Nanobody mutations against a Mesorhizobium acyl carrier protein

The target is an acyl carrier protein from Mesorhizobium: MVKHNRGYDFALTAPLELKRIFQTGRLGQMINRIRALFARNEALSFNIETLSDHDNLYDAGMTSFASVQIMLAIEEEFDTEFPEEMLTRRTFASLANIAEAVSKLAKQAV

The starting nanobody, numbered sequentially along its chain, is: QVQLQESGGGLVQAGGSLRLSCAASGGTSSIWSMAWFRQAPGKAREFAAGIISPFDATDYEDSVKGRFTISRDNAKNTMYLQMNSLKPEDTAVYYCAASYRRDSRGLYRADAMDYWGKGTQVTVSS

Structure prediction before any mutation:
Amino acid sequence: MVKHNRGYDFALTAPLELKRIFQTGRLGQMINRIRALFARNEALSFNIETLSDHDNLYDAGMTSFASVQIMLAIEEEFDTEFPEEMLTRRTFASLANIAEAVSKLAKQAV
Amino acid sequence: QVQLQESGGGLVQAGGSLRLSCAASGGTSSIWSMAWFRQAPGKAREFAAGIISPFDATDYEDSVKGRFTISRDNAKNTMYLQMNSLKPEDTAVYYCAASYRRDSRGLYRADAMDYWGKGTQVTVSS
């Protein structure tokens, strides 16, 4: 009886769908933790709570020096280290971009 | 063993300009940050300007902002300090320093620097 092919198809699809859902929720949790790091940084000239996840941080006033400070705070928070090739303005241009980069490092650190 | 060698110091009238250079040699790939410190007679070495490798992030002591510009040429392993609108208060021995420490707070602290040049004298006359 091949009636259970739907079970196999669902199981193959379900792990992929669960993985997508898990990664989306994980990115949201990462973004929230990253927002907290910005909120604690008293040297920033802007309030992170006024920005969406996709708003450009440099347009909001983030400097290159603030980028280093945020980068180091993220490394401490997530117990990771950015490789040199990720240390770009594009990577740090938005909360979403930063969270995506951190997500990639978490996979490699395993 | 990173070695740092300053050049470009000298005597200049107030309002003038100088460009200091700091050539780095040895295992320079481990350098996280480089900075210029200065020491006036009878005073401690004090931070003047610094650059952190990621983002070429720069910072300056308040009294030199807008007058001094730090830069780096990675192909030559050389850091520069362009000093404009010089004042007699800028008279000091200027030291190049470098650190391999992965942090931003150490940039301002002489005791956080791992490598030092011998210094170059800058004298600004009235």
């Amino acid at each position: 009886m091949v009636k259970h092919n739907r079970g196999y198809d669902f199981a193959l699809t379900a792990p992929l769908e669960l993985k997508r859902i898990f990664q989306t929720g994980r990115l949201g949790q990462m973004i929230n933790r990253i927002r907290a790091l910005f909120a604690r940084n008293e040297a920033l000239s802007f309030n992170i709570e006024t920005l969406s996840d996709h708003d450009n941080l440099y347009d909001a006033g983030m400097t290159s020096f603030a980028s280093v400070q945020i980068m180091l705070a993220i490394e401490e928070e997530f117990d990771t280290e950015f490789p040199e090739e990720m240390l770009t303005r594009r990577t740090f241009a938005s909360l979403a971009n930063i969270a995506e980069a951190v997500s990639k490092l978490a996979k490699q650190a395993v | 063993q990173v070695q740092l060698q300053e050049s470009g110091g000298g005597l200049v009238q107030a309002g003038g300009s100088l460009r200091l250079s700091c050539a780095a040699s040895g295992g320079t790939s481990s350098i996280w940050s480089m900075a210029w410190f200065r020491q006036a007679p009878g005073k401690a070495r004090e931070f003047a300007a610094g650059i952190i490798s990621p983002f070429d992030a720069t910072d300056y002591e308040d009294s030199v902002k807008g007058r001094f510009t730090i830069s780096r040429d990675n192909a030559k392993n050389t850091m520069y300090l362009q000093m404009n609108s010089l004042k007699p208060e800028d008279t000091a021995v200027y030291y190049c320093a470098a650190s391999y420490r992965r942090d931003s707070r150490g940039l301002y602290r002489a005791d956080a620097m791992d490598y030092w040049g011998k210094g170059t004298q800058v004298t600004v006359s009235s």

All structures and binding effects here are computer predictions, not measurements.

Mutant 1 is D59E, in CDR2, where the nanobody's Asp59 rests against the target's Phe65. The predicted effect is negative, so the starting design remains the parent. Glu59 makes no lasting contact with the target. The charge is unchanged, which suggests that the longer side chain fits less well beside the ring.

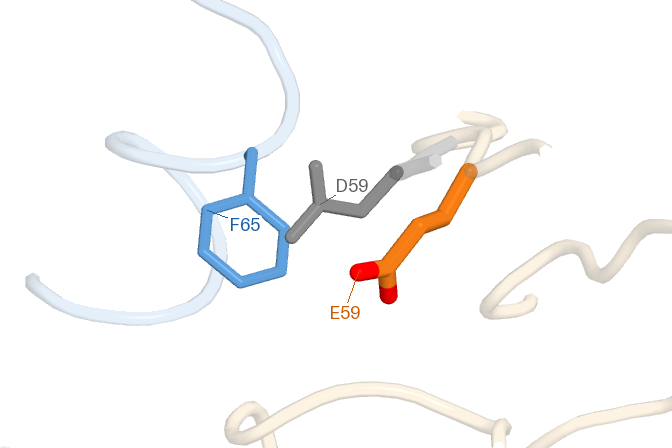
D59E near the target's Phe65, with the old side chain in gray, the new one in orange and target residues in blue. The close-ups each come from a single predicted structure, whose polar contacts are dashed; some don't hold up in repeat predictions, and the text doesn't count them.

Mutant 2 is W32F, in CDR1. Trp32 lies against Met71 and Leu72 on a target helix. The mutant is predicted to bind much worse and is dropped. Phe32 touches the same two residues, and the nanobody's Tyr108 settles against the target's Phe65. The smaller ring probably covers this hydrophobic patch less fully.

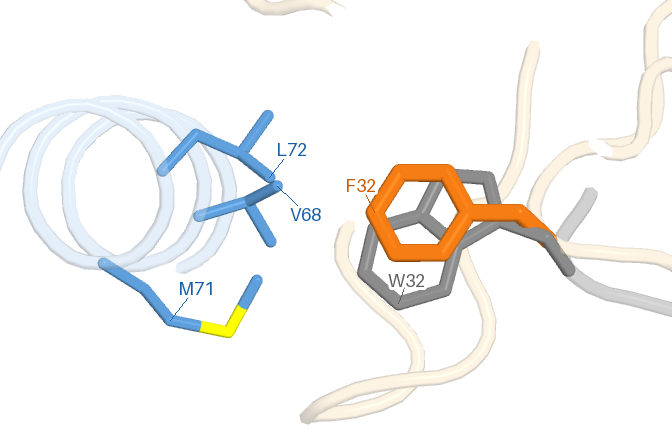
W32F with the target's Val68, Met71 and Leu72.

Mutant 3, I52K, replaces a CDR2 isoleucine that contacts the target's Phe65 and Val68. The predicted effect is strongly negative, and the parent stays. No reliable binding arrangement emerges, probably because burying a charge against two nonpolar side chains is costly.

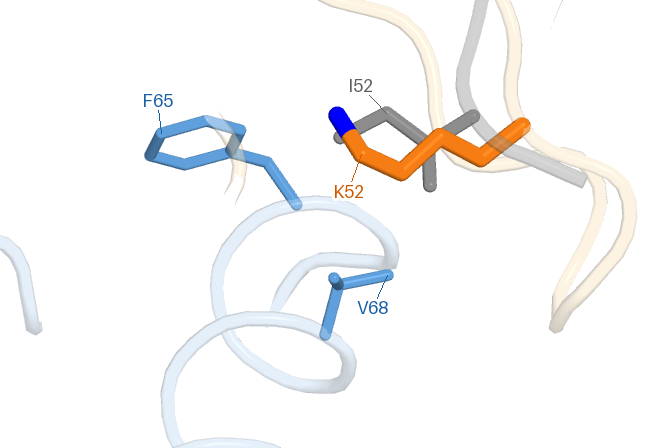
I52K with the target's Phe65 and Val68.

Mutant 4 is D56G, at a CDR2 aspartate with no persistent target contact. It is predicted to bind much worse and is discarded. The complex cannot be modelled with confidence, and contacts do not explain why. Glycine may loosen the loop that positions the neighbouring Phe55 and Ala57.

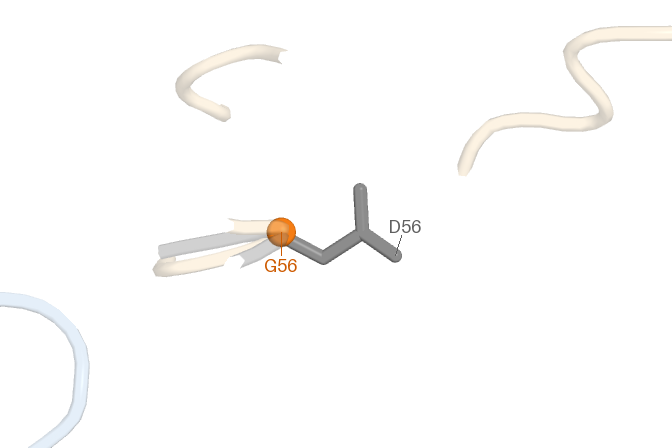
D56G, overlaid on the parent's pose, with no target residue near enough to draw.

Mutant 5 is D103I, in CDR3, where Asp103 only grazes the target's Leu72. The predicted effect is neutral, and the parent is retained. Ile103 also just brushes Leu72, so the added hydrophobic surface apparently finds little to bury.

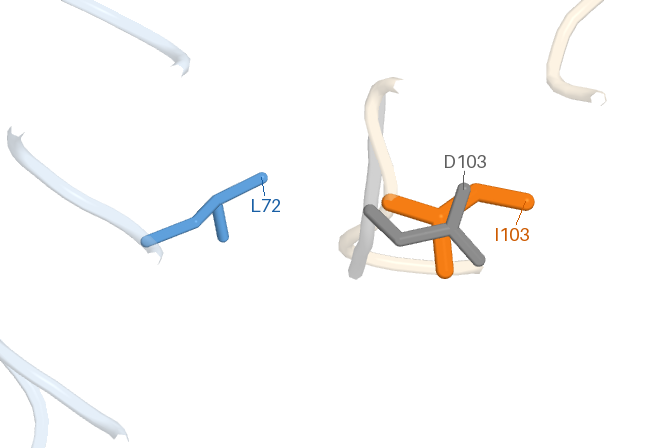
D103I beside the target's Leu72.

Mutant 6, Y108M, changes a CDR3 tyrosine in light contact with the target's Phe65. This mutant is predicted to bind worse and is set aside. Met108 keeps no regular contact. The ring may help to enclose Phe65 or to support its own loop.

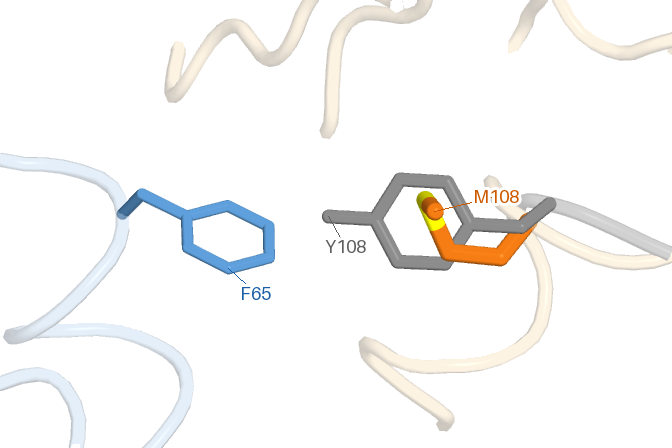
Y108M near the target's Phe65.

Mutant 7 is A57E. Ala57, in CDR2, sits against the target's Ser64 and Phe65. The predicted effect is large and negative, so the parent stands. The mutant has no convincing docked structure. A space that suits a methyl group is probably too tight for a charged glutamate.

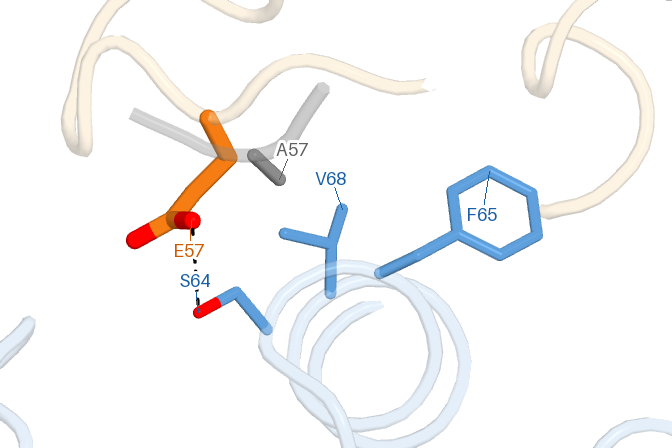
A57E with the target's Ser64, Phe65 and Val68.

Mutant 8 is M113Y, at a CDR3 methionine that makes no sustained contact with the target. It is predicted to bind better and becomes the parent. Tyr113 makes no such contact either, so any benefit is presumably indirect, perhaps through the shape of CDR3.

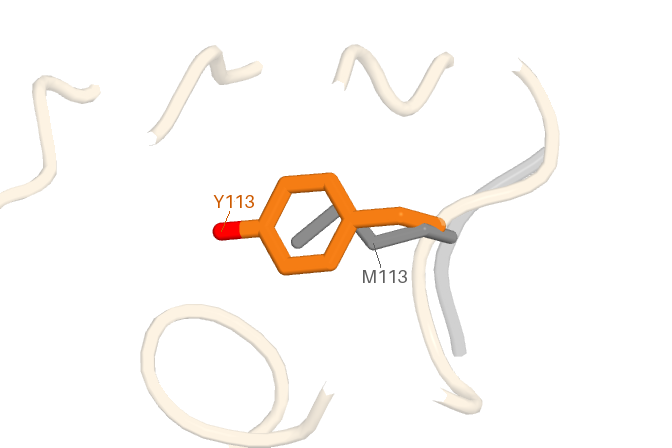
M113Y, with no target residue near enough to draw.

Mutant 9 is F55Q+D103Y. In the parent, Phe55 of CDR2 nestles among the target's Ser64, Ser67, Val68, Leu87, Thr88 and Phe92, and its backbone hydrogen-bonds to Ser64. Asp103 grazes the target's Leu72. The pair is predicted to bind much worse, and neither mutation is kept. No dependable complex is obtained. A polar glutamine in that largely nonpolar pocket is the likelier cause, but the two effects cannot be separated.

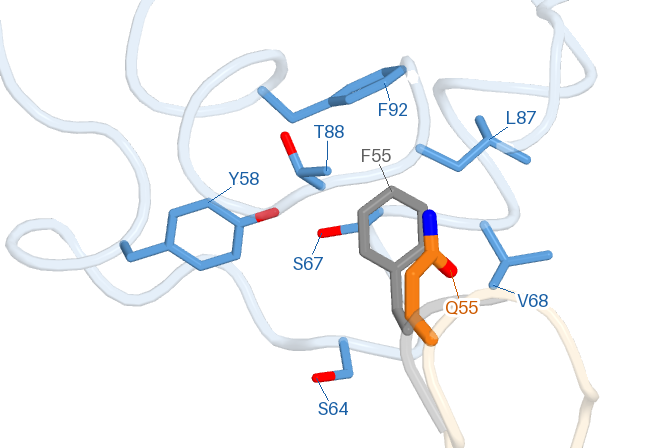
F55Q, overlaid on the parent's pose, with the target's Tyr58, Ser64, Ser67, Val68, Leu87, Thr88 and Phe92.

Mutant 10 is R102E+L107I, both in CDR3. Arg102 forms salt bridges with the target's Glu75 and Glu81, while Leu107 skims the target's Phe65. The predicted effect is strongly negative, and both are dropped. The nanobody's placement becomes uncertain. Glutamate cannot form those salt bridges and would face like charges, a plausible explanation, although L107I may contribute.

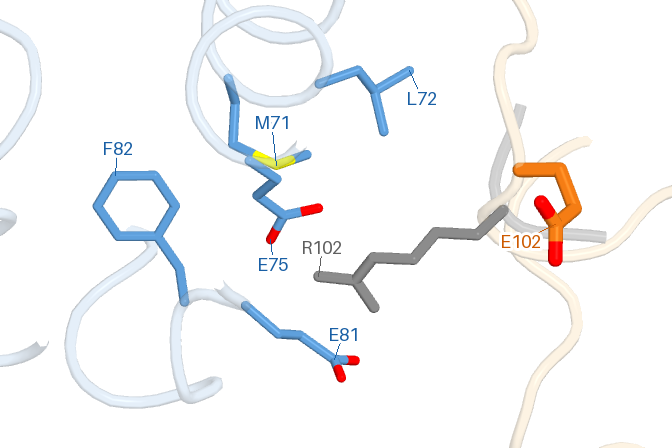
R102E with the target's Met71, Leu72, Glu75, Glu81 and Phe82.

Mutant 11 is F55L+Y108K. Phe55 fills the pocket described above, and in this parent Tyr108 leans on the target's Phe65. The mutant is predicted to bind worse, leaving the parent in place. Leu55 keeps most pocket contacts but loses those with the target's Ser64, including the hydrogen bond, while Lys108 has no stable contact. Leucine seems a partial substitute for the ring, though either mutation could account for the decline.

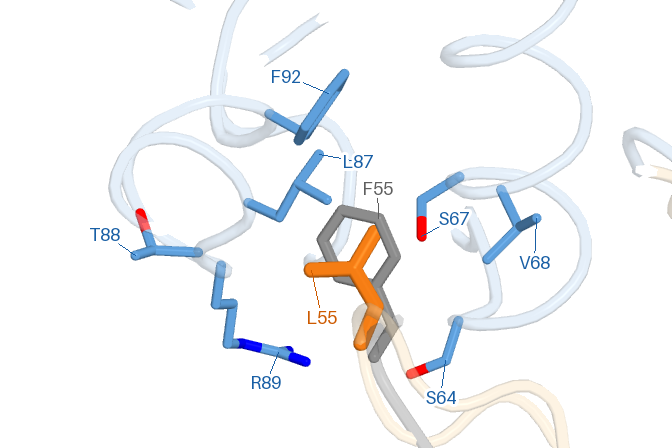
F55L with the target's Ser64, Ser67, Val68, Leu87, Thr88, Arg89 and Phe92.

Mutant 12 is W32I. In the current parent, Trp32 spans the target's Val68, Met71 and Leu72. A large negative effect is predicted, and tryptophan stays. No trustworthy arrangement is found with Ile32. Together with W32F, this suggests that hydrophobicity alone is insufficient and that the broad indole ring matters.

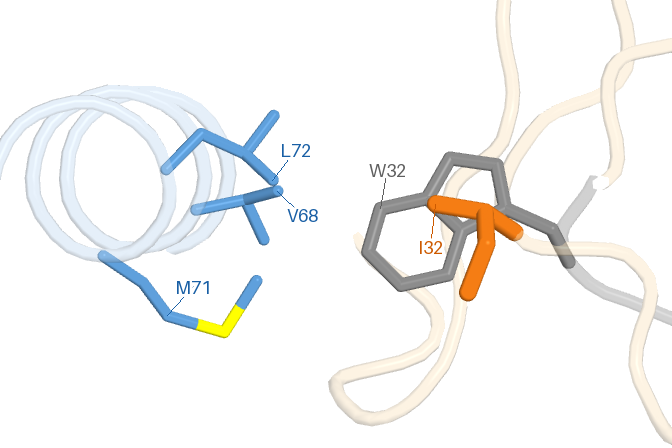
W32I with the target's Val68, Met71 and Leu72.

Mutant 13, F55Y, adds a hydroxyl to the ring that occupies the target's pocket. It is predicted to bind much worse and is not kept. Tyr55 hydrogen-bonds to the target's Ser67 and still touches Val68 and Leu87, but loses Ser64, Thr88 and Phe92. Around the target's Phe65, the nanobody's Ala57 loses contact and Asp59 gains it, while Ser104 meets the target's Leu72. The hydroxyl appears to unseat the ring, and one new hydrogen bond does not compensate.

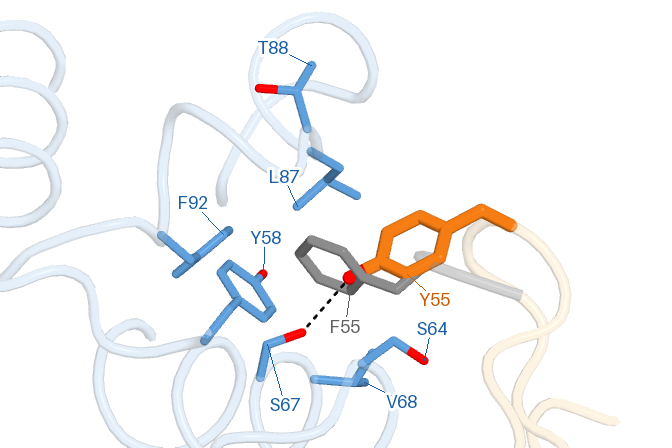
F55Y with the target's Tyr58, Ser64, Ser67, Val68, Leu87, Thr88 and Phe92.

Mutant 14 is S53R, at a CDR2 serine with no consistent target contact. Predicted binding is essentially unchanged, so the parent remains. Arg53 forms a salt bridge with the target's Glu84, but the backbone hydrogen bond from the nanobody's Phe55 to the target's Ser64 disappears. The gain and loss may cancel.

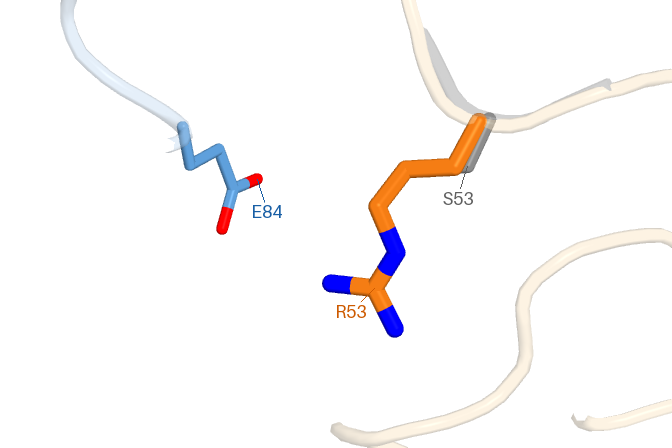
S53R with the target's Glu84.

Mutant 15, R102M, replaces the arginine paired with the target's Glu75 and Glu81. The predicted effect is strongly negative, and arginine is retained. The mutant cannot be placed reliably on the target. Methionine is long but uncharged, so the salt bridges are probably what matters here, with their loss being harmful even without charge repulsion.

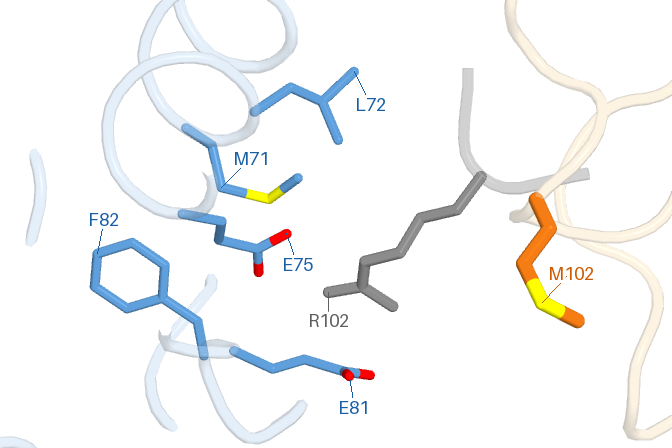
R102M, overlaid on the parent's pose, with the target's Met71, Leu72, Glu75, Glu81 and Phe82.

Mutant 16 is S53K+D103S. Ser53 has no regular partner on the target, and Asp103 grazes its Leu72. The mutant is predicted to bind better, and both mutations pass into the new parent. Lys53 pairs with the target's Glu84 and, unlike arginine, leaves the Phe55 backbone hydrogen bond intact. Ser103 still only brushes Leu72. Adding a positive charge and removing a negative one may both suit the target's acidic patches, but neither mutation is tested alone.

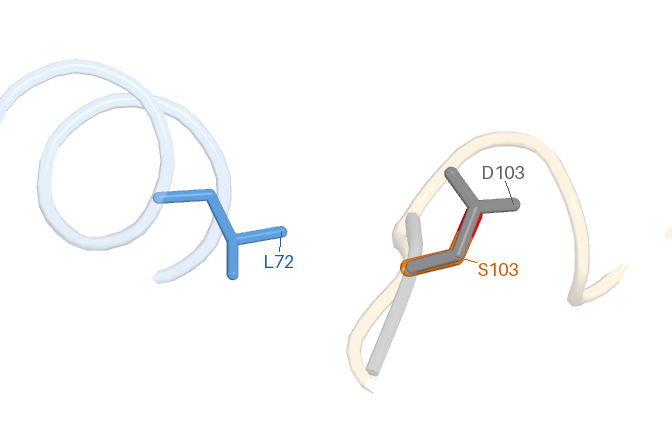
D103S beside the target's Leu72.

Mutant 17, F55G, removes the side chain that sits in the target's pocket between Ser64 and Phe92. Binding is predicted to be much worse, and the parent is unchanged. No credible complex results. Glycine would leave the pocket empty and the loop more flexible, consistent with Phe55 acting as an anchor.

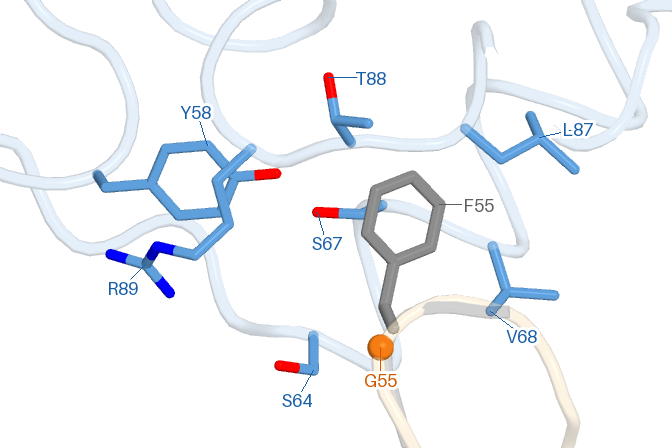
F55G, overlaid on the parent's pose, with the target's Tyr58, Ser64, Ser67, Val68, Leu87, Thr88 and Arg89.

Mutant 18 is S104W, in CDR3, where Ser104 touches the target's Phe65. The predicted effect is positive, and the mutation is kept. Trp104 reaches across the target's Phe65, Gln69 and Leu72, while the nanobody's Trp32 gives up its contact with the target's Val68. The large ring probably buries helix surface that serine leaves exposed, outweighing that loss.

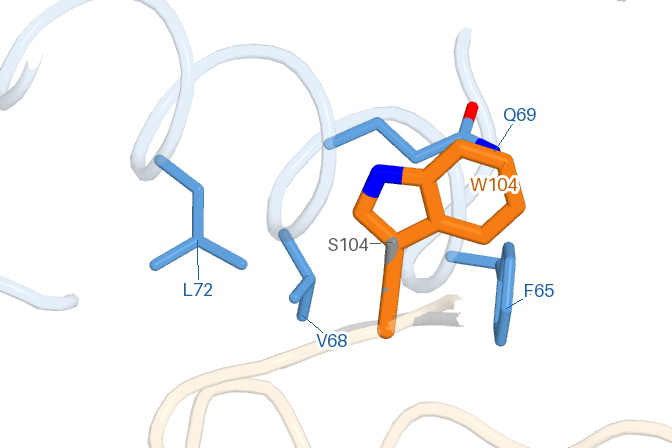
S104W with the target's Phe65, Val68, Gln69 and Leu72.

The best design is mutant 18, which carries S53K+D103S+S104W+M113Y. Its interface is modelled with confidence, and it is predicted to bind much better than the starting nanobody.

Its sequence is: QVQLQESGGGLVQAGGSLRLSCAASGGTSSIWSMAWFRQAPGKAREFAAGIIKPFDATDYEDSVKGRFTISRDNAKNTMYLQMNSLKPEDTAVYYCAASYRRSWRGLYRADAYDYWGKGTQVTVSS

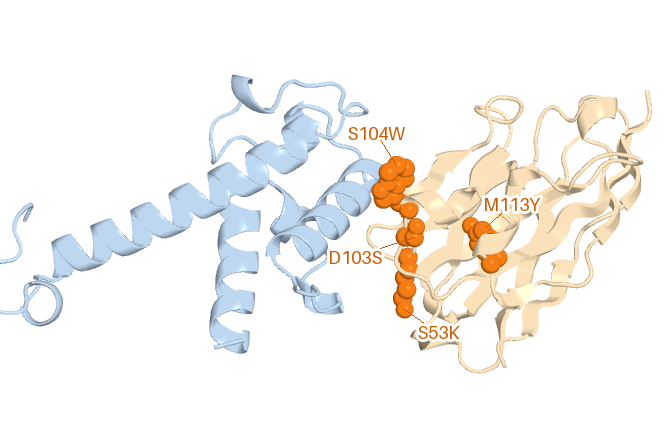
The final complex, with the target in pale blue, the nanobody in pale orange and the side chains that differ from the start as orange spheres.

For this target, the predictions favor close nonpolar packing along the helix that runs through Phe65, Val68, Met71 and Leu72, together with a well-filled pocket beside Leu87 and Phe92. On the nanobody, that means phenylalanine at 55, next to Pro54, and tryptophans at 32 and 104. The target's Phe65 is best surrounded by a hydrophobic Ile52, a small Ala57, a short Asp59 and an aromatic Tyr108.

The predictions also favor positive charges facing the target's glutamates: Arg102 for Glu75 and Glu81 and, less certainly, Lys53 for Glu84. Asp56 and Tyr113 are preferred despite lacking steady contacts, while position 103 seems more tolerant. The changes to avoid are a smaller side chain at 32, a smaller or more polar one at 55, lysine at 52, glutamate at 57, glycine at 56 and loss of the positive charge at 102.